The binder covers a surface of short strands, loops and an adjoining helix on its target, a HicB domain-containing protein from Companilactobacillus. It is a 79-residue minibinder that lays two helices across this site.

Target sequence: MAEKKFLLRLDEELYQKVAEKAEADNRSVNKYIVHLLQQNTKETTFENRQFVGQTIKGSEILTDSGLVSVSGIYYRYIIADSTPVDPTGLYTILGATGNILTLQLIK

Starting binder sequence: PSEEERREIIREFERELAERLRIYAENFGIQYEAFKKLSKKMGEAEAMAEYAKSVSRHIEFMIADIKFLIEEYAERLNQ

The two are predicted to dock like this:
Amino acid sequence: MAEKKFLLRLDEELYQKVAEKAEADNRSVNKYIVHLLQQNTKETTFENRQFVGQTIKGSEILTDSGLVSVSGIYYRYIIADSTPVDPTGLYTILGATGNILTLQLIK
Amino acid sequence: PSEEERREIIREFERELAERLRIYAENFGIQYEAFKKLSKKMGEAEAMAEYAKSVSRHIEFMIADIKFLIEEYAERLNQ
């Protein structure tokens, strides 16, 4: 496949952070940026493909535990808009990052 | 792919696998945390049965995910 080249301008502070991460991963800055772009343009993770778009009842959110059950597996959660959990509400799963599901009230 | 590209693909695989294993290890702890908290609300036998189910489903999920990851990287190495 042909490669495209273009000029990328970065804020100095951002460049330093990217360079540090690239070095930790034993990559050039260019390869590290390409890696990040590939991650963000790939299909979602296995968990995201399995759970994103599902709805759950607010009553299934264990607020005293900070846990939620999805398909019989327990996860941590955050509420996307930071509102208190409504036990009578209906939530959708916006995404997953590791052990944490991001939930959004859809009423 | 070149020898350099193959080494980079393998390093990427190693990083992703390590991260997923770390997350799964934490998730097993979360299933146990759920069991401990549920046993305060329901009988211990019922909570234990629920824990067995959640761990079993989590193991099945992990096996499928790791197998898929390995197959994806094997395909990239053969490109």

At the start, binder helix 1 runs over target Y74 and R76 and the loops carrying target D64, S65, G98 and N99, while helix 2 reaches from target Y74 and I73 to target F46. All structures and binding outcomes here come from computation, not experiment. Below, residues belong to the binder unless marked as the target's.

## Step 1: F68→Y

F68, on helix 2, only grazes target R49. With tyrosine here, predicted binding is on par with the starting design, which remains the running best. Y68 rests more fully against target R49, apparently to little effect.

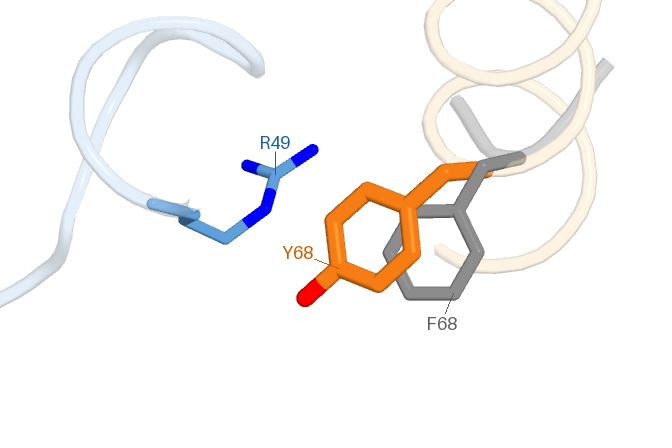
F68→Y beside target R49, with the old side chain in gray, the new one in orange and the target in blue. Here and below, any dashes link polar atoms that lie close in one sampled model; the description keeps to bonds found in a majority of the models.

## Step 2: F61→H

F61, on helix 2, sits against target F46, F51 and I73. With histidine in its place, the modelled complex stays about as stable as before, and the mutation is not kept. H61 hydrogen bonds to target Q50, which may offset the lost hydrophobic packing.

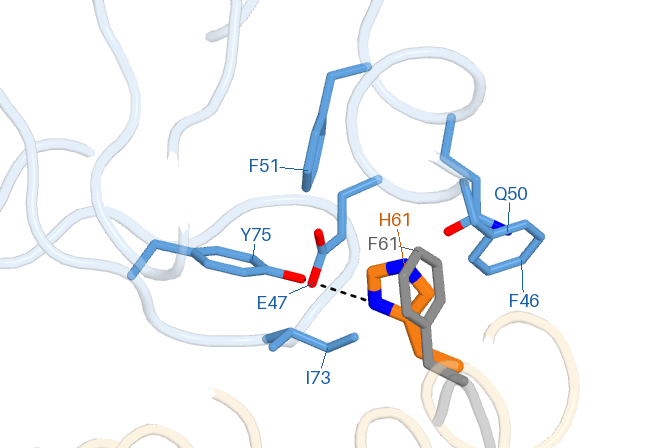
F61→H among target F46, Q50, F51 and I73.

## Step 3: R15→E

This mutation reverses the charge of R15, a helix 1 residue with no persistent target contact. The variant is expected to bind about as tightly as the running best, so R15 stays. E15 also finds no partner, which probably explains the indifference, although E50 gains packing against target Y74.

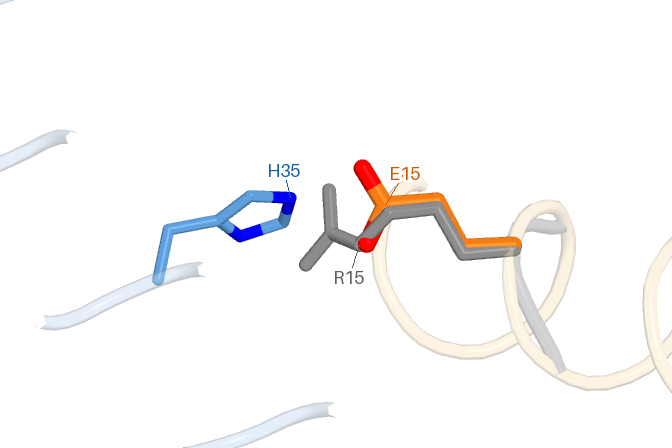
R15→E near target H35, with the old binder laid onto the new pose.

## Step 4: L38→F

L38, on helix 1, leans on target Y74. Phenylalanine gives a binder predicted to be as tight as the running best, and it is not adopted. F38 touches target L62 as well as Y74. Elsewhere, R20, I23 and Y24 meet target F46 while F61 leaves target F51 and I73, so gains and losses may cancel.

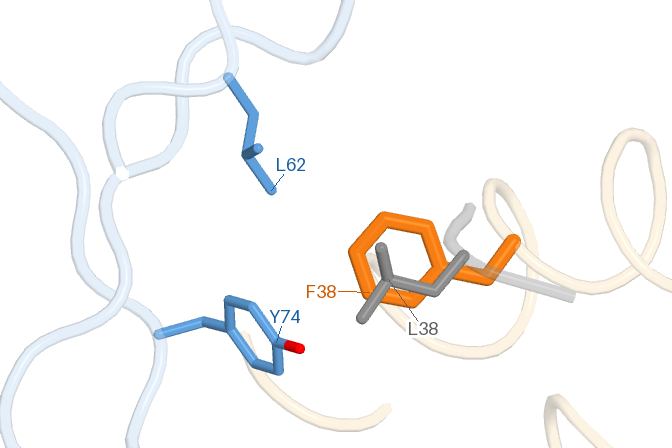
L38→F beside target L62 and Y74.

## Step 5: R11→G and R57→M

R11, on helix 1, makes no lasting contact, while R57, on helix 2, lies against target I73. Computed binding is essentially unchanged, and both arginines stay. G11 remains out of contact, and M57 lies along target S71, G72 and I73, suggesting that a long neutral chain can stand in for arginine here.

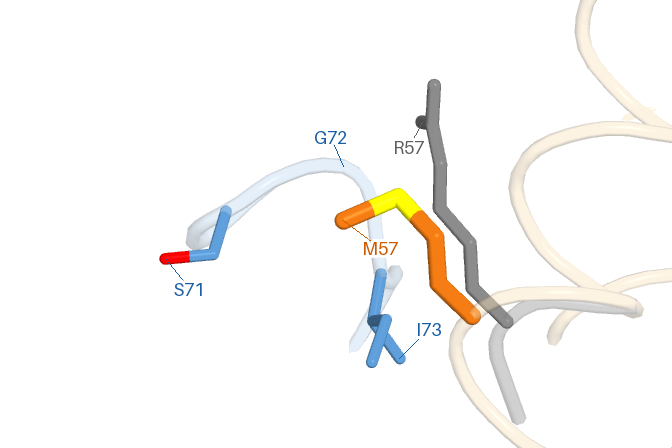
R57→M beside target S71, G72 and I73.

## Step 6: R57→P

R57, the helix 2 neighbour of target I73, now becomes proline. The binder is predicted to be far looser than the running best and is set aside. It cannot be placed reliably on the target. Proline lacks the backbone amide hydrogen that a helix uses for bonding, so distortion of helix 2 is a likely cause.

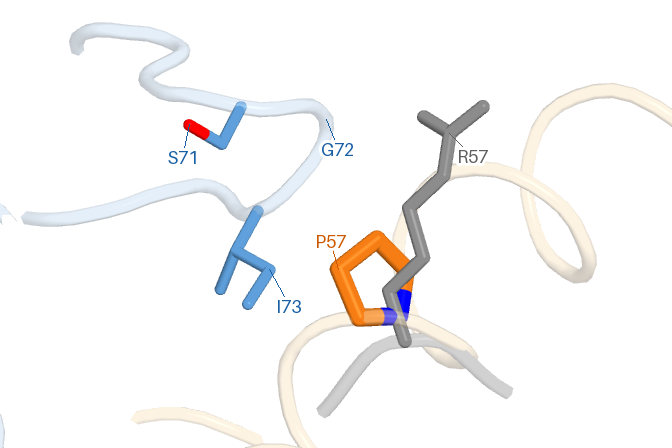
R57→P near target S71, G72 and I73, with the variant laid onto the earlier design's pose.

## Step 7: Q31→I and E33→K

On helix 1, Q31 touches target Y74 and hydrogen bonds to its backbone, while E33 forms a salt bridge with target R76. Owing to these mutations, the modelled complex weakens greatly, and both are dropped. No dependable binding arrangement emerges. Isoleucine cannot supply the side-chain hydrogen bond, and lysine would face a like charge; either or both could be responsible.

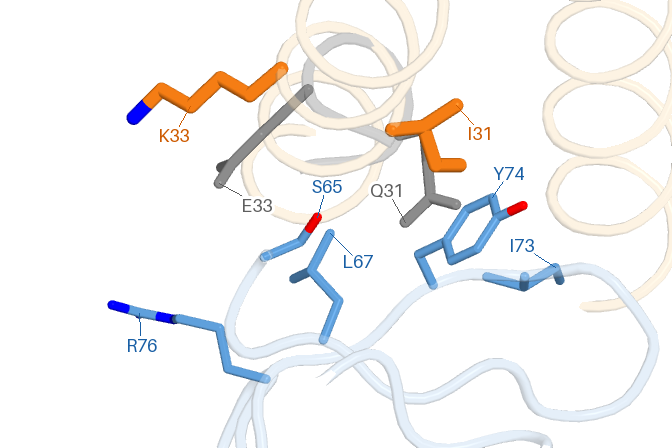
Q31→I and E33→K with target S65, L67, I73, Y74 and R76.

## Step 8: E16→N

E16, on helix 1, has no regular partner in the running best. One would expect the asparagine variant to bind about as tightly, and it is not carried forward. N16 also stays out of contact. Elsewhere, D65 comes close to the like charge of target E47, without an evident net cost.

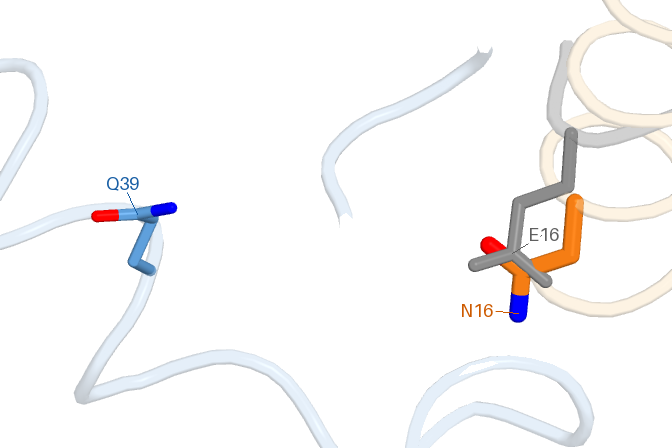
E16→N near target Q39.

## Step 9: D65→M

D65, on helix 2, rests against target F46. Methionine yields a far tighter predicted binder, which becomes the running best.

M65 still touches target F46, but R20 now forms a salt bridge with target E47, Y24 hydrogen bonds to the same glutamate, and N27 meets target Y75. A flexible nonpolar chain probably suits the aromatic ring better than a carboxylate, which is costly to shield from water. Removing a negative charge near target E47 may also help helix 1 engage it.

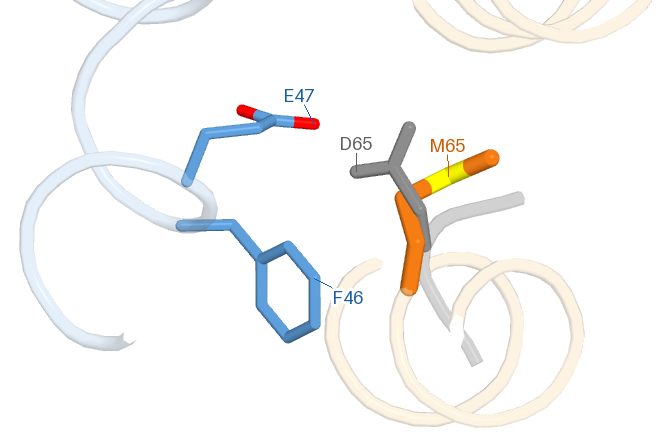
D65→M beside target F46 and E47.

## Step 10: K37→E

K37, on helix 1, touches target S65 and hydrogen bonds to its backbone. Predicted binding increases with glutamate, and E37 joins M65 in the running best.

E37 hydrogen bonds to both the backbone and side chain of target S65 and nestles against target L62 and D64. I30 gains packing with target L67 and Y75, and L38 with target L62. This closer fit appears to outweigh both the like charge of target D64 beside E37 and the loss of that aspartate's salt bridge with binder K41.

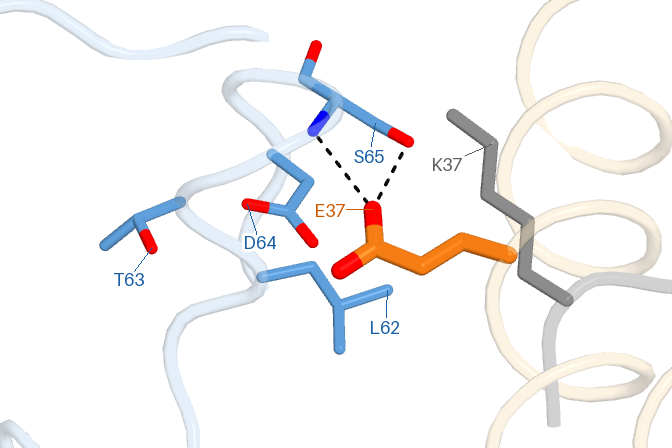
K37→E beside target L62, T63, D64 and S65.

## Step 11: I23→V and R57→P

I23, on helix 1, covers target G98, and R57, on helix 2, lies along target G72 and I73. The double mutant is predicted to be much looser than the running best and is discarded. Its position on the target is uncertain. R57→P alone had a similar effect in step 6, so it probably suffices here, leaving the effect of valine unknown.

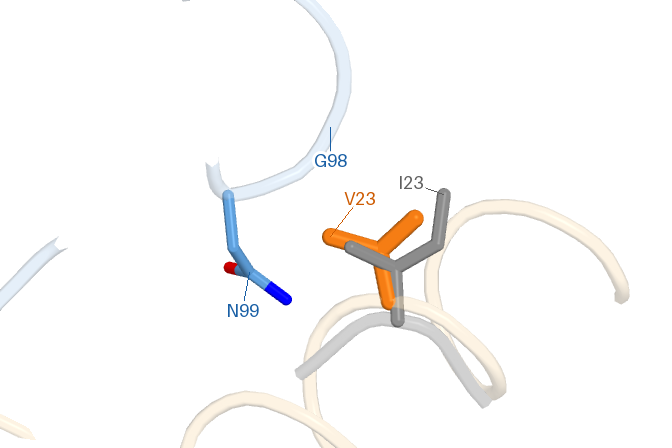
I23→V near target G98 and N99.

## Step 12: K36→L

K36, on helix 1, does not consistently reach the target. With leucine, the computed complex holds together much as before, and K36 is retained. L36 makes no stable contact either, suggesting that this position lies outside the binding face despite adjoining E37.

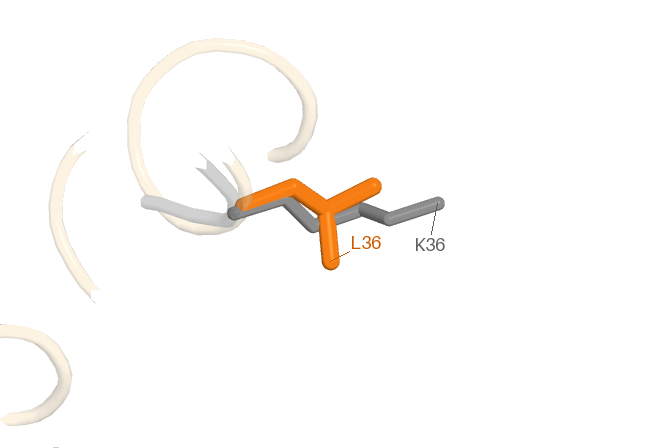
K36→L, with no target residue close enough to be drawn.

## Step 13: I23→Y and M65→P

I23 contacts target G98 from helix 1, and M65 contacts target F46 from helix 2. One would expect this variant to bind far more weakly than the running best, and neither mutation is kept.

Y23 spreads across target F46, E47, G98 and N99, while P65 loses hold of the target. R20 and Y24 release target E47, although K41 regains its salt bridge with target D64. Proline may disturb helix 2, or the bulky tyrosine may displace its neighbours; the pairing does not separate these effects.

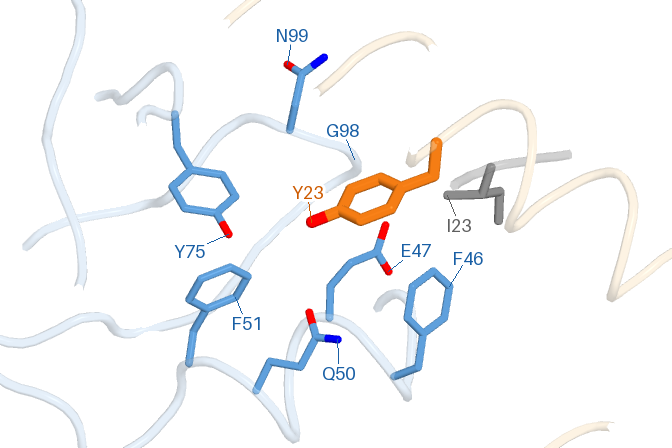
I23→Y among target F46, E47, G98 and N99.

## Step 14: A34→W and S54→L

A34, on helix 1, and S54, on helix 2, are small residues that both touch target Y74. Enlarging them gives a far looser predicted binder, and the running best stands.

Both replacements still touch target Y74, and W34 also hydrogen bonds to it and reaches target L62 and L67. E16 pairs with target K42, and R57 bonds to the backbone of target G72. However, I30 leaves target Y74 and Y75, and E33 loses target R76. The added bulk plausibly wedges this part of helix 1 off the strand.

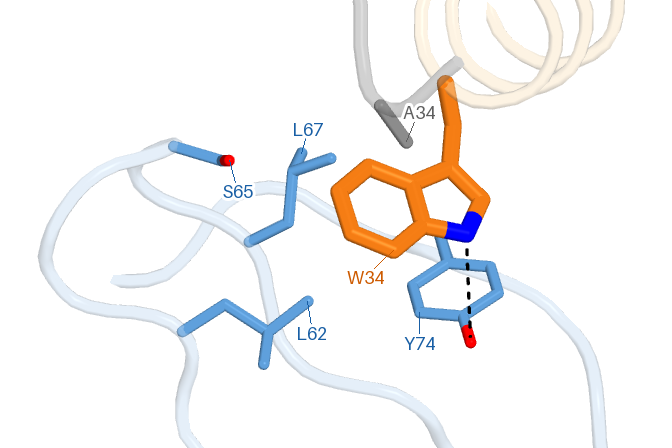
A34→W among target L62, S65, L67 and Y74.

## Step 15: I30→W and F68→Y

I30, on helix 1, sits among target L67, Y74, Y75, R76 and N99, while F68, on helix 2, now touches target F46 and R49. Predicted binding shows no clear change, and the pair is not adopted. W30 trades target Y74 for target I100, and Y68 retains only target F46. New contacts from I23 to target N99 and from E37 to the backbone of target D64 may help balance the losses.

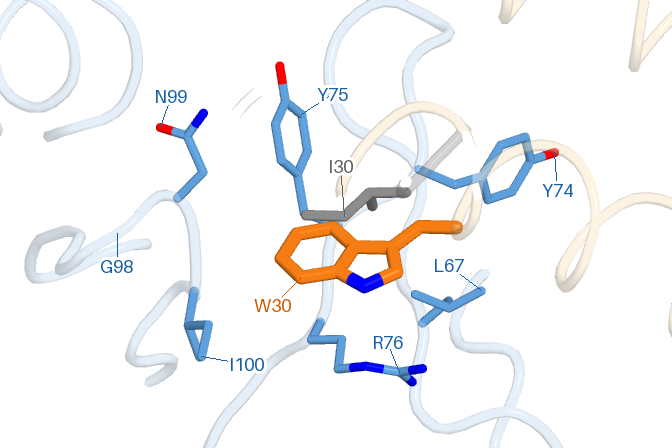
I30→W among target L67, Y74, Y75, R76, N99 and I100.

## Step 16: N27→G and F68→W

N27, on helix 1, lies against target Y75, and F68, on helix 2, against target F46 and R49. The binder is predicted to be tighter than the running best, and both mutations are carried forward.

G27 only brushes target N99, while W68 rests on target F46. E16 gains a salt bridge with target K42, and F61 loses target F51. The larger ring may cover target F46 better, or glycine may let helix 1 settle closer, but neither mutation is tested alone.

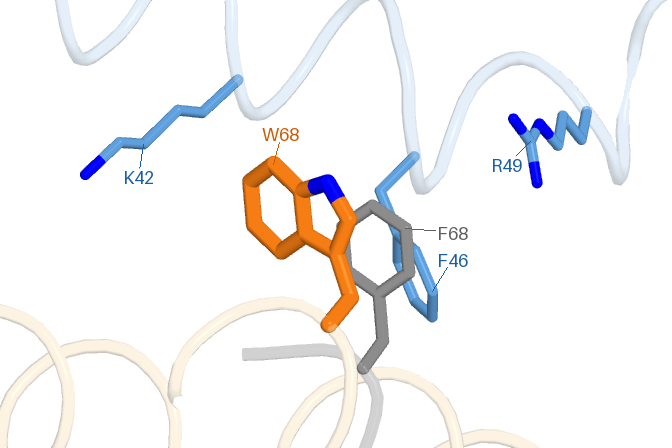
F68→W near target K42, F46 and R49.

## Step 17: R20→D and I30→Q

On helix 1, R20 pairs with target E47, and I30 fills the patch formed by target L67, Y74, Y75, R76 and N99. With both replaced, the modelled complex weakens sharply, and the variant is dropped.

D20 lacks the salt bridge and sits near the like charge of target E43. Q30 touches target L67, R76 and N99 and bonds to the backbone of target Y74, but gives up packing against the tyrosines. E33 also loses target R76. Charge repulsion and poorer hydrophobic packing may both contribute.

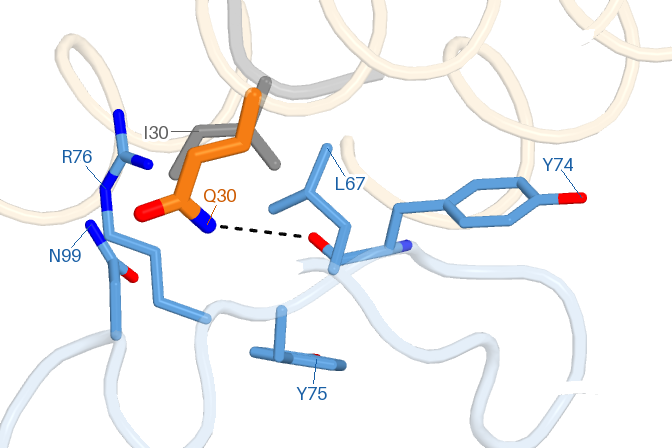
I30→Q among target L67, Y74, Y75, R76 and N99.

## Step 18: L69→R

L69, on helix 2, has no sustained target contact. The arginine variant is expected to bind about as tightly as the running best, so leucine stays. R69 finds no partner. Y24 and R57 lose hydrogen bonds to target E47 and S71 respectively, and F61 leaves target F46; the contacts do not explain why this costs so little.

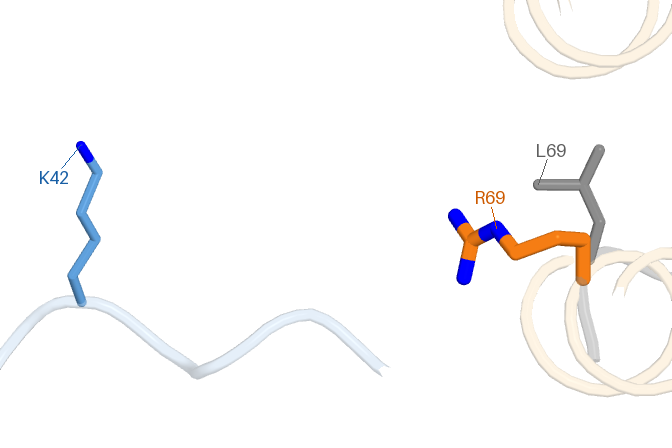
L69→R near target K42.

## Step 19: Q31→A and E50→Y

Q31, on helix 1, touches target Y74 and bonds to its backbone, while E50, on helix 2, hydrogen bonds to its side chain. The resulting binder is predicted to be looser than the running best and is not kept.

A31 scarcely reaches target Y74, and Y50 has no stable contact. S54 gains a bond to the backbone of target G72, but R57 loses its packing there and A64 leaves target F46. The lost hydrogen bonds to target Y74 are a likely cause, though each mutation's share is unresolved.

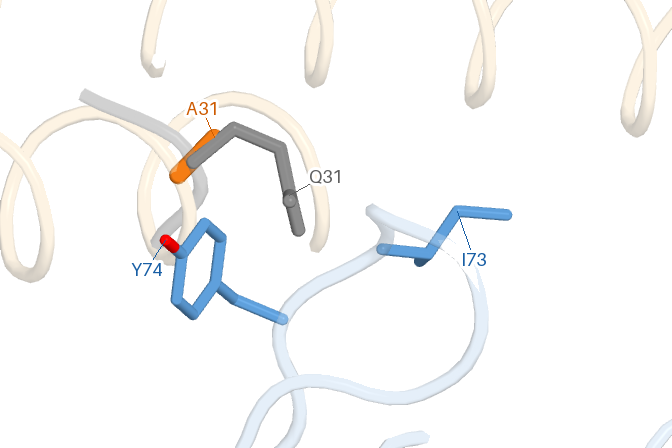
Q31→A beside target I73 and Y74.

## The best design and what the target favors

The overall best design carries N27→G, K37→E, D65→M and F68→W. It is predicted to bind far more tightly than the start, and its interface is modelled with confidence.

Final binder sequence: PSEEERREIIREFERELAERLRIYAEGFGIQYEAFKELSKKMGEAEAMAEYAKSVSRHIEFMIAMIKWLIEEYAERLNQ

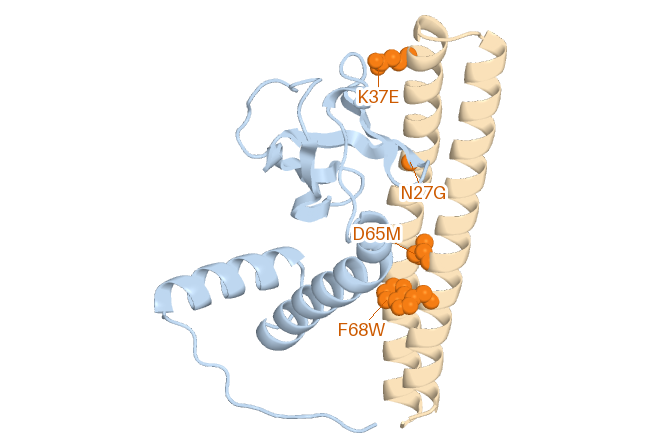
The whole final complex, with the target in pale blue, the binder in pale orange and the side chains that differ from the start as orange spheres.

Around target F46 and E47, the predictions favor nonpolar packing bordered by complementary polar groups. F61, A64, M65 and W68 surround target F46, while R20 and Y24 engage target E47. Methionine in place of aspartate at position 65 is the clearest single gain. W68 is supported only together with G27, and position 61 tolerates histidine.

Around target Y74, they favor a hydrophobic residue at position 30, small side chains at 34 and 54, and hydrogen-bonding partners at 31 and 50, with an acid at 33 facing target R76. These preferences are inferred from paired mutations. At the loop holding target S65, glutamate at 37 is favored over lysine despite the nearby target D64.

The substitutions tried at positions 11, 15, 16, 36 and 69 make little predicted difference. The predictions disfavor proline in helix 2, most clearly at 57. More tentatively, they argue against reversing the charges at 20 and 33, and against crowding target Y74 or removing its hydrogen-bonding partners.